The target was a DinB superfamily protein from Planococcaceae. Its site combined helical surfaces with adjoining strands and loops.

Target sequence: MEKMQLIDGLNDYEVFLASLNTSVRTEAEANTPIAEGKWSIAQIIMHLAEWDRFMREERLPQMEQGGEVERLPDVDAFNEAAVKPVASMKFQEVLAHAQKQRALLVREIEGMSDARWHSRFRIGQREMDPAAYFAGILEHDAHHRQQIEDFLA

Starting minibinder, 69 residues: MRSESELVELARERLRERDSSASASRAVRFTRLGDDLYSIFLESDGGVYFLFVFVDGDDVEVVVVMLSR

Structure prediction before any mutation:
């Protein structure tokens, strides 16, 4: 995936986040599970925000020529920890955090040289580059955006 | 020579060890990223999975990048 194509998609999600200031009317609406056994809007937004922060703080620094990206041993535990703070946050605070983390991730990617964007790092027993690694991140945004839009419709 | 459906099934088998609902997942996106590298996005009632599949002959490695509910 081209870096500018990825950045455009990341910014489209940020525009969606801004729209939630008006389309989510109450704390109760923000904190109601979207379906039985699923997260609420606030939890979904926080989940994506914490993955944005993790990508910027942990994954991107490991993505350098000859670097190693370590696999998370327990992705479910990561997700549980990521959404836990929502219980003590107002929805506006969750949105502000998510917008901040997305903007910081975009700024970090924008600042990467083309050489760095194509540098080869190890993951498991194989090599890849940041361009390949981020190829599916926009599909993940779209999935959760659709969940929220369906709930609010 | 593995097909898309074979690679998706391999990914589902490796995910089953971590999440039993992964066996009912379907591929939303399948992309060849290089000679022996694929990106797969799976969706099920129990979650969404973003992962890579690396292939070297009979050796297949699945790396889960992201899992969400």
């Amino acid at each position: 995936m081209e870096k500018m194509q990825l950045i455009d998609g990341l910014n489209d999600y940020e525009v969606f986040l801004a729209s939630l200031n008006t389309s989510v009317r109450t704390e109760a609406e923000a904190n109601t599970p979207i379906a039985e056994g699923k997260w609420s809007i606030a939890q979904i937004i926080m989940h994506l925000a914490e993955w944005d922060r993790f990508m910027r703080e942990e994954r991107l620094p490991q993505m350098e020529q000859g670097g190693e990206v370590e696999r998370l041993p327990d992705v479910d535990a990561f997700n549980e920890a990521a959404v836990k703070p929502v219980a003590s946050m107002k929805f506006q605070e969750v949105l502000a955090h998510a917008q901040k983390q997305r903007a910081l991730l975009v700024r970090e990617i924008e600042g990467m040289s083309d050489a760095r964007w194509h540098s080869r790092f190890r993951i498991g027993q194989r090599e890849m580059d940041p361009a390949a690694y981020f190829a599916g991140i926009l599909e993940h945004d779209a999935h959760h955006r659709q969940q929220i839009e369906d709930f609010l419709a | 020579m593995r097909s898309e459906s074979e690679l998706v099934e391999l990914a589902r088998e490796r995910l089953r060890e971590r999440d039993s609902s992964a066996s009912a997942s379907r591929a939303v996106r399948f992309t060849r990223l290089g000679d022996d590298l694929y990106s797969i996005f799976l969706e099920s009632d129990g979650g969404v999975y973003f992962l890579f599949v690396f292939v070297d002959g009979d050796d297949v490695e699945v790396v889960v990048v992201m899992l969400s509910r």

The binder faced the site with its strands. Its F41 and F50 lay against the target helix bearing G136, E139, H140 and H143, and its F52 and F54 covered target I123, R126, M128 and Y133. Its C-terminal end reached target W39, W51 and D76. All structures here, and every gain, loss or lack of change, were computed rather than measured. Each trial edited the best design so far, called the template.

Trial 1, L33F/F41D/E43A, scored below the starting template. Binder F41 had rested on target E139, H140 and H143, and binder L33 on target A132 and A135. The variant could not be placed reliably. An aspartate beside the acidic E139 was a plausible cause, though the edits were not separated.

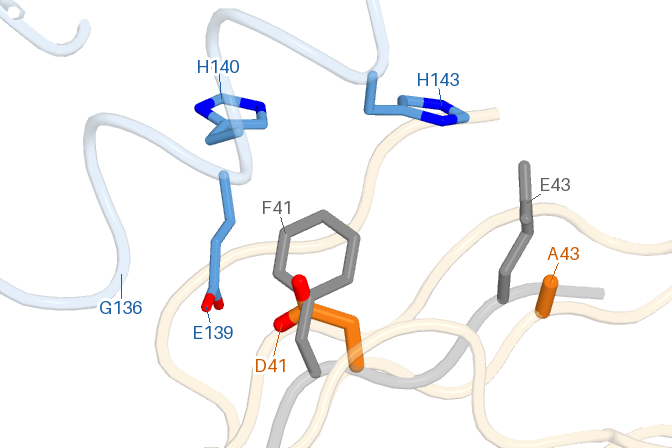
F41D/E43A near target E139, H140 and H143, with old side chains gray, new ones orange and target residues blue. In every panel, a dashed line is a polar contact in that particular model; the text goes by what most predictions agree on, which may be fewer bonds.

In trial 2, G46Q was computed to be neutral. The loop glycine had made no lasting contact, and glutamine only grazed target K38, apparently adding too little to matter. The edit was not kept.

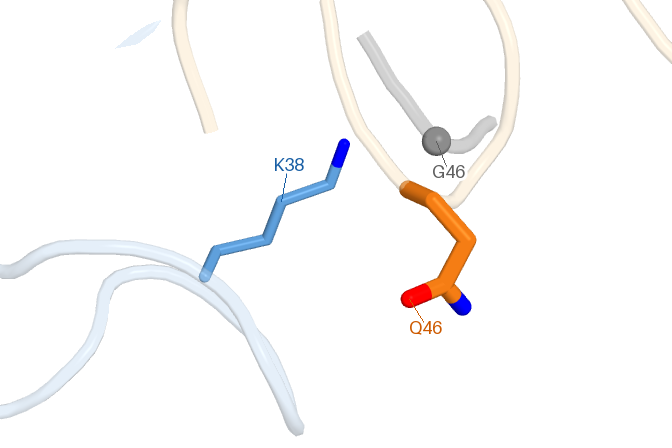
G46Q beside target K38.

Trial 3, F41L/G46Q/F52K, scored about level with the template, which stayed in place. Leucine kept contact with target E139 and H140 but lost H143. Lysine lay along target M128 and Y133 as phenylalanine had, and added hydrogen bonds to the backbone of A132, Y133 and A135. Its long hydrocarbon stem may have stood in for the ring while its amine found polar partners.

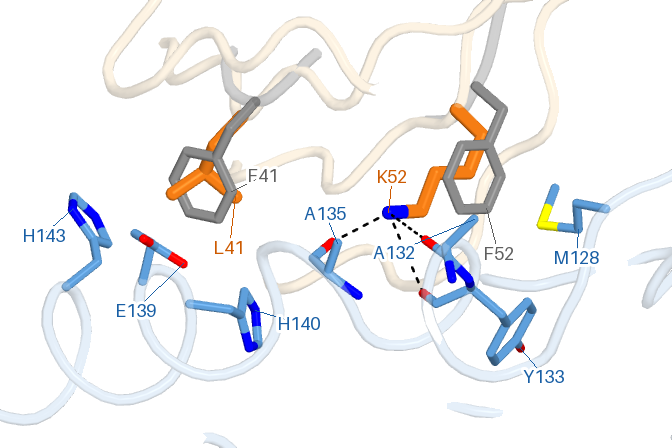
F41L/F52K with target M128, Y133, E139 and H140.

In trial 4, D59E/R69M was predicted to improve binding, and the variant became the template. Binder position 59 only brushed target R126 with either acid. Methionine gave up the arginine's salt bridge to target D76 but stayed against W39, whose indole ring suits a flexible nonpolar partner. Elsewhere, binder F50 gained contact with target H140, and binder M66 with target H47. The sheet may have settled more closely, but neither edit could be credited alone.

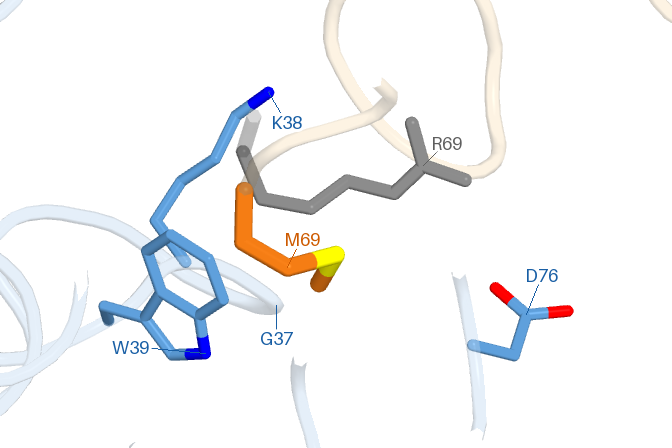
R69M with target K38, W39 and D76.

Trial 5, F52Y/S68H, was computed to be unfavorable. Tyrosine preserved the packing against target M128, Y133 and G136 and added a hydrogen bond to the Y133 backbone. Histidine lost the serine's hydrogen bond to target H144 and merely skimmed W39 and N79, while binder F50 parted from target H140. Those losses may have outweighed the new bond.

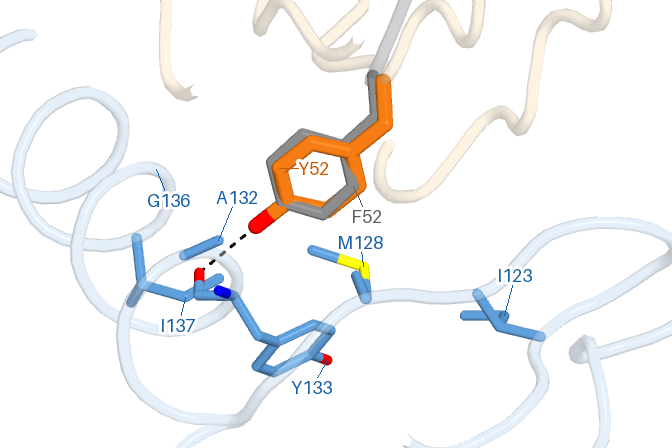
F52Y among target M128, Y133 and G136.

Trial 6, T31R/F52Y/F54M, gave a large predicted loss. Binder T31 had hydrogen-bonded to target E139, and binder F52 and F54 had covered the patch around target I123, M128 and Y133. Although arginine might have been expected to pair with E139, no dependable complex emerged. Crowding at position 31 and removal of the ring at 54 were both possible causes.

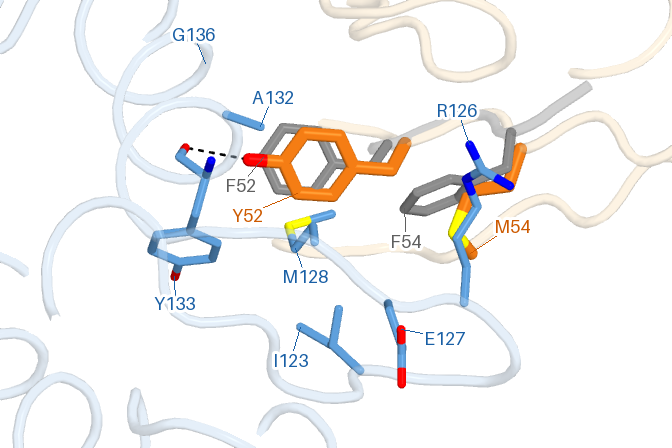
F52Y/F54M with target I123, R126, M128 and Y133.

In trial 7, F50A/E61W was predicted to impair binding. Alanine could not reach target G136, I137 and H140, which the phenylalanine had covered. Tryptophan still lay against target Q125 and R126, but without the glutamate's backbone hydrogen bonds or its salt bridge to R126. Binder F54 also lost target I123, and binder M66 lost target H47, so both packing and polar pairing may have contributed.

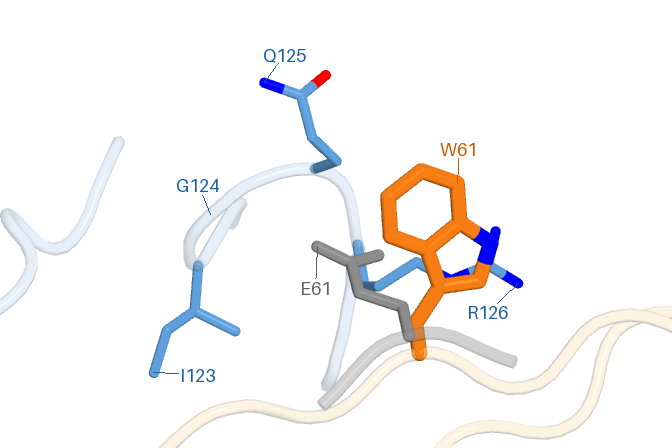
E61W beside target G124, Q125 and R126.

Trial 8, R18Y/E43H/M69L, scored below the template. Tyrosine removed a positive charge near target R71 but found no stable partner, histidine scarcely reached target H143, and leucine remained on target W39. These local changes did not explain the result. Farther away, binder T31 stopped packing against target E139 and binder F50 lost target I137 and H140, suggesting a poorer fit along that helix.

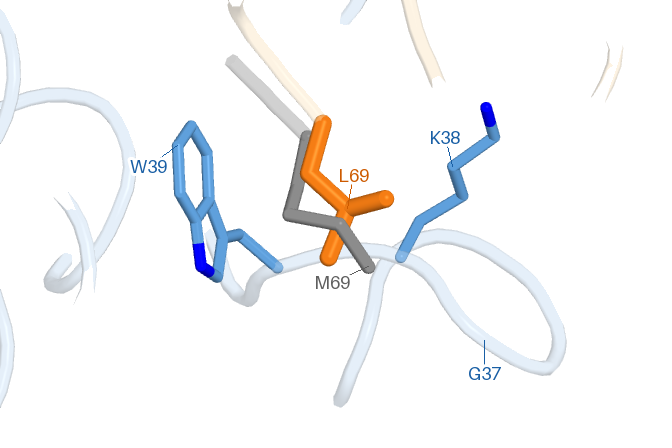
M69L near target G37, K38 and W39.

Trial 9, F50A/E61I/V63I, was computed to be strongly unfavorable. It removed the binder's ring over target G136, I137 and H140 and its acid at target R126, and it enlarged a side chain facing target I123. The resulting placement was too uncertain to read. As in trial 7, positions 50 and 61 changed together, leaving their separate costs unknown.

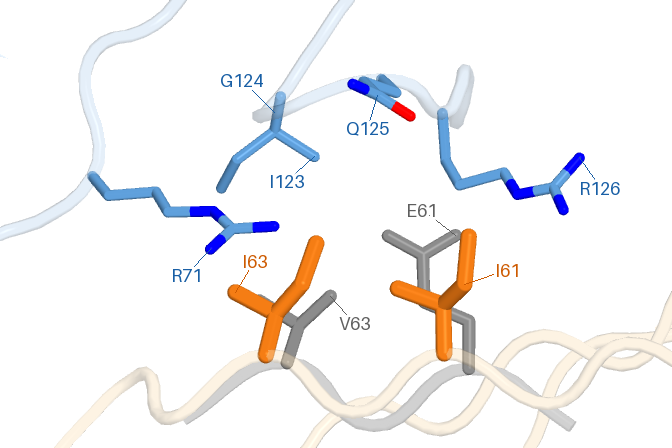
E61I/V63I with target R71, I123, Q125 and R126.

In trial 10, V8I/M66L gave a predicted loss. Position 8, in the binder's helix, had no regular contact before or after. Leucine at 66 kept target W51 but traded H47 for H140. Packing was also lost between binder T31, F50 and F52 and target E139, H140 and G136, respectively. Either the branched leucine or a change within the binder could have shifted the sheet.

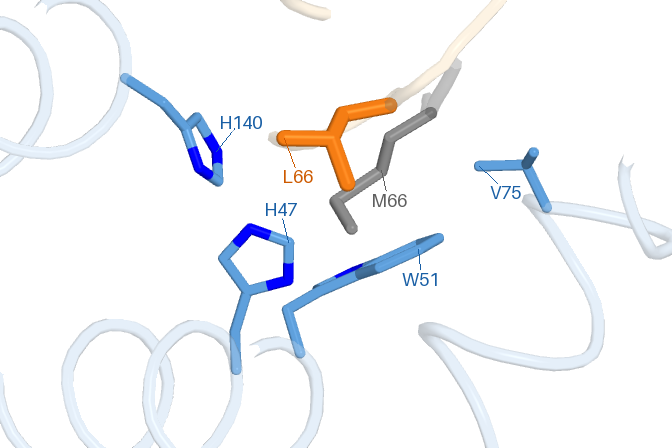
M66L among target H47, W51 and H140.

Trial 11, T31V/F41T, scored far below the template. Valine lacked the hydroxyl through which binder T31 had bonded to target E139, and threonine at 41 offered much less surface to target E139, H140 and H143. No convincing bound arrangement was found, perhaps because both edits weakened the hold on the same helix.

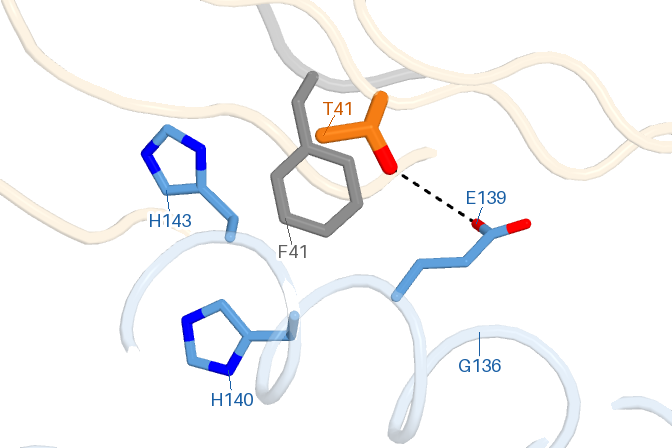
F41T facing target E139, H140 and H143.

In trial 12, F52Q/L67A was expected to hurt binding severely. Binder F52 had packed against target M128, Y133 and G136, whereas binder L67 had bonded to target N79 through its backbone, which alanine could in principle still do. The variant's position was unresolved. Glutamine may have lacked the nonpolar reach of phenylalanine or lysine, but a cost from L67A could not be excluded.

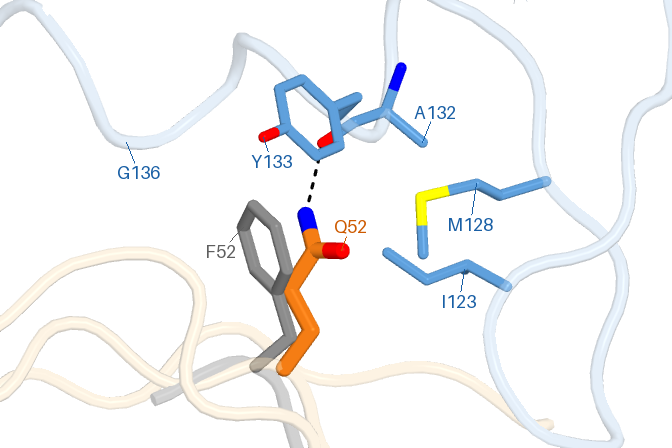
F52Q with target M128, Y133 and G136.

Trial 13, F54K/E61D/V64L, produced a large predicted loss. Binder F54 had covered target I123, R126 and M128, binder E61 had paired with that same arginine, and binder V64 had made no consistent contact. The new contacts could not be modelled with confidence. Lysine plausibly brought repulsion toward R126, while the shorter aspartate may have fallen short of the glutamate's partners.

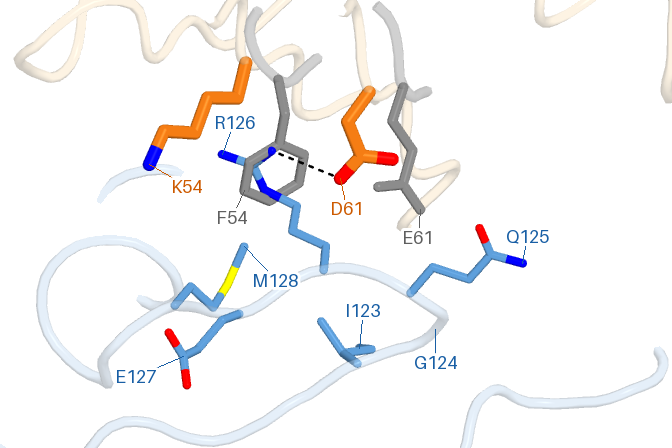
F54K/E61D near target I123, Q125, R126 and M128.

In trial 14, S39V produced a large predicted gain and was carried into the template. Serine had only glanced off target E139, whereas valine packed against it. Valine favors strand geometry and can cover the hydrocarbon part of a glutamate, so it may have both steadied the sheet and filled a gap. This single edit earned the gain even though binder F54 lost contact with target M128.

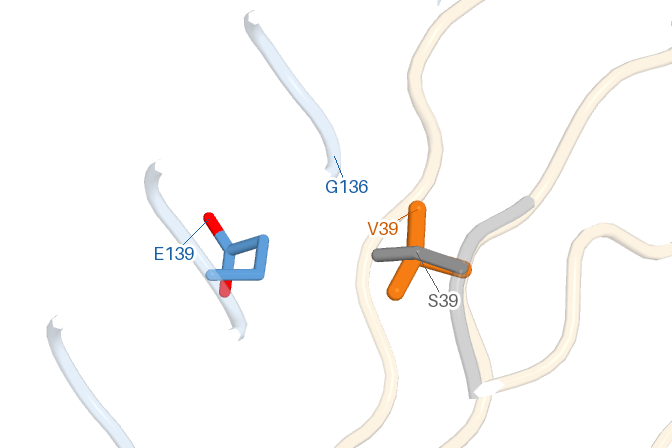
S39V beside target G136 and E139.

Trial 15, F41R, was predicted to impair binding greatly. Replacing the ring that lay over target E139, H140 and H143 left no trustworthy complex. With no accompanying edit, the loss belonged to position 41. Despite the nearby acid, this patch appeared to need nonpolar cover more than an opposite charge.

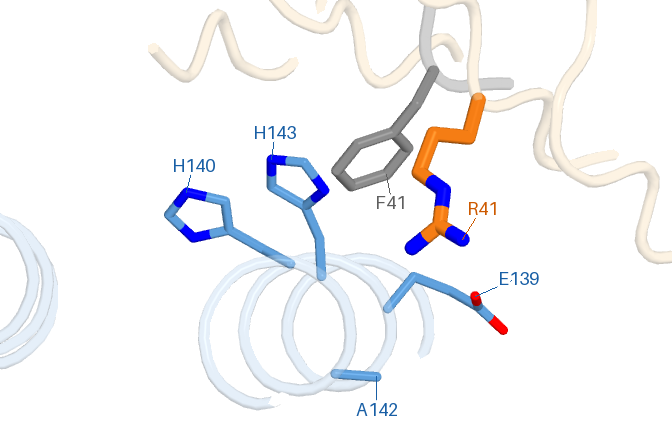
F41R with target E139, H140, A142 and H143.

Trial 16, E17R/M66L/L67K, was computed to be favorable and supplied the new template. Binder position 17 stayed clear of the interface. Leucine at 66 kept target H47 and W51 and exchanged H140 for F78. Lysine retained the backbone hydrogen bond to target N79, lay against V75 and formed a salt bridge with D76, using both its stem and its charge. Binder M69 also gained a backbone hydrogen bond with target W39, and binder F54 regained target M128. Since M66L had also been part of a loss in trial 10, L67K was an appealing explanation, but it was never tested alone.

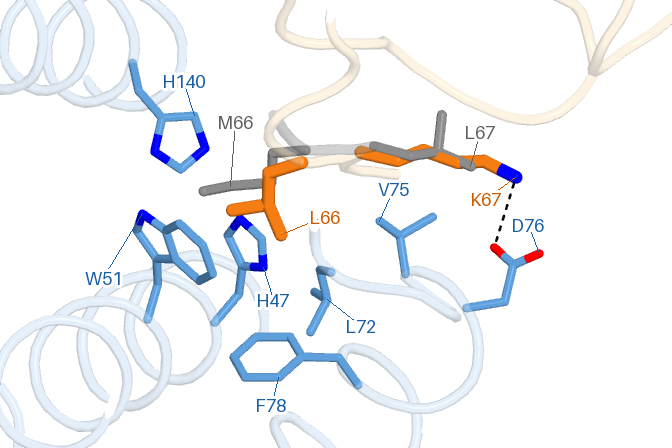
M66L/L67K with target H47, W51, V75, D76 and F78.

Trial 17, E43D/F50M, left predicted binding about unchanged and was not adopted. Aspartate maintained the salt bridge to target K38, and methionine covered target G136, I137 and H140 as phenylalanine had. Binder L66 moved from target H47 and F78 to H140. A sizeable nonpolar side chain seemed sufficient at position 50, even without a ring.

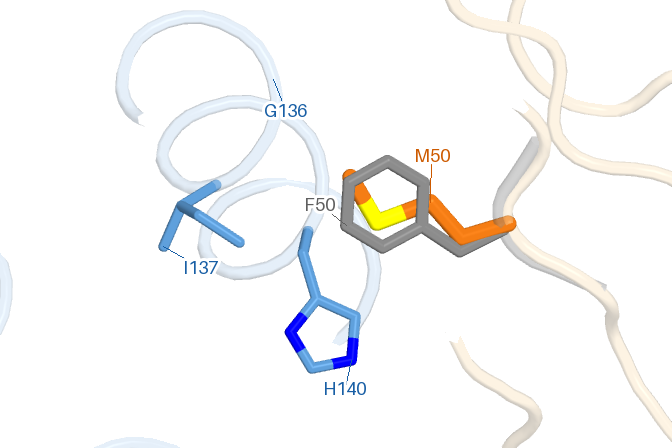
F50M against target G136, I137 and H140.

The best design was the template from trial 16, carrying E17R/S39V/D59E/M66L/L67K/R69M. It scored far above the start, and its interface was predicted with confidence.

Final sequence: MRSESELVELARERLRRRDSSASASRAVRFTRLGDDLYVIFLESDGGVYFLFVFVDGDEVEVVVVLKSM

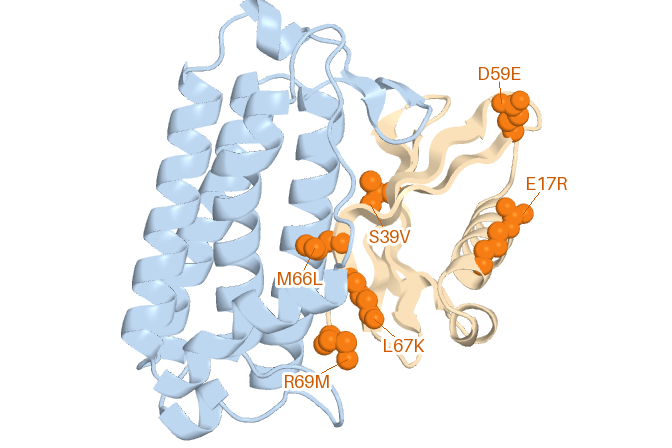
The whole final complex, with the target pale blue, the binder pale orange and side chains that differ from the start as orange spheres.

Overall, the predictions favored a sheet with nonpolar side chains against the target helix from G136 to H143. The clearest evidence was for valine at binder position 39 and phenylalanine at 41, where leucine was tolerated in combination. Binder position 50 accepted phenylalanine or methionine, while binder R29 and T31 supplied polar partners for target E139. Binder F52 and F54 covered the patch around target I123 and M128, with lysine tolerated at 52 in one combination.

Around that core, the favored design matched charges: binder D56, E59 and E61 with target R126, binder E43 with target K38, and binder K67 with target D76. Nonpolar side chains at binder positions 66 and 69 met target W51 and W39, respectively. The predictions argued most directly against arginine at binder position 41. From combined edits, and so less certainly, they also discouraged small polar or acidic residues at 41, alanine at 50, tyrosine or glutamine at 52, and giving up the binder's T31 hydroxyl, F54 ring or E61 glutamate.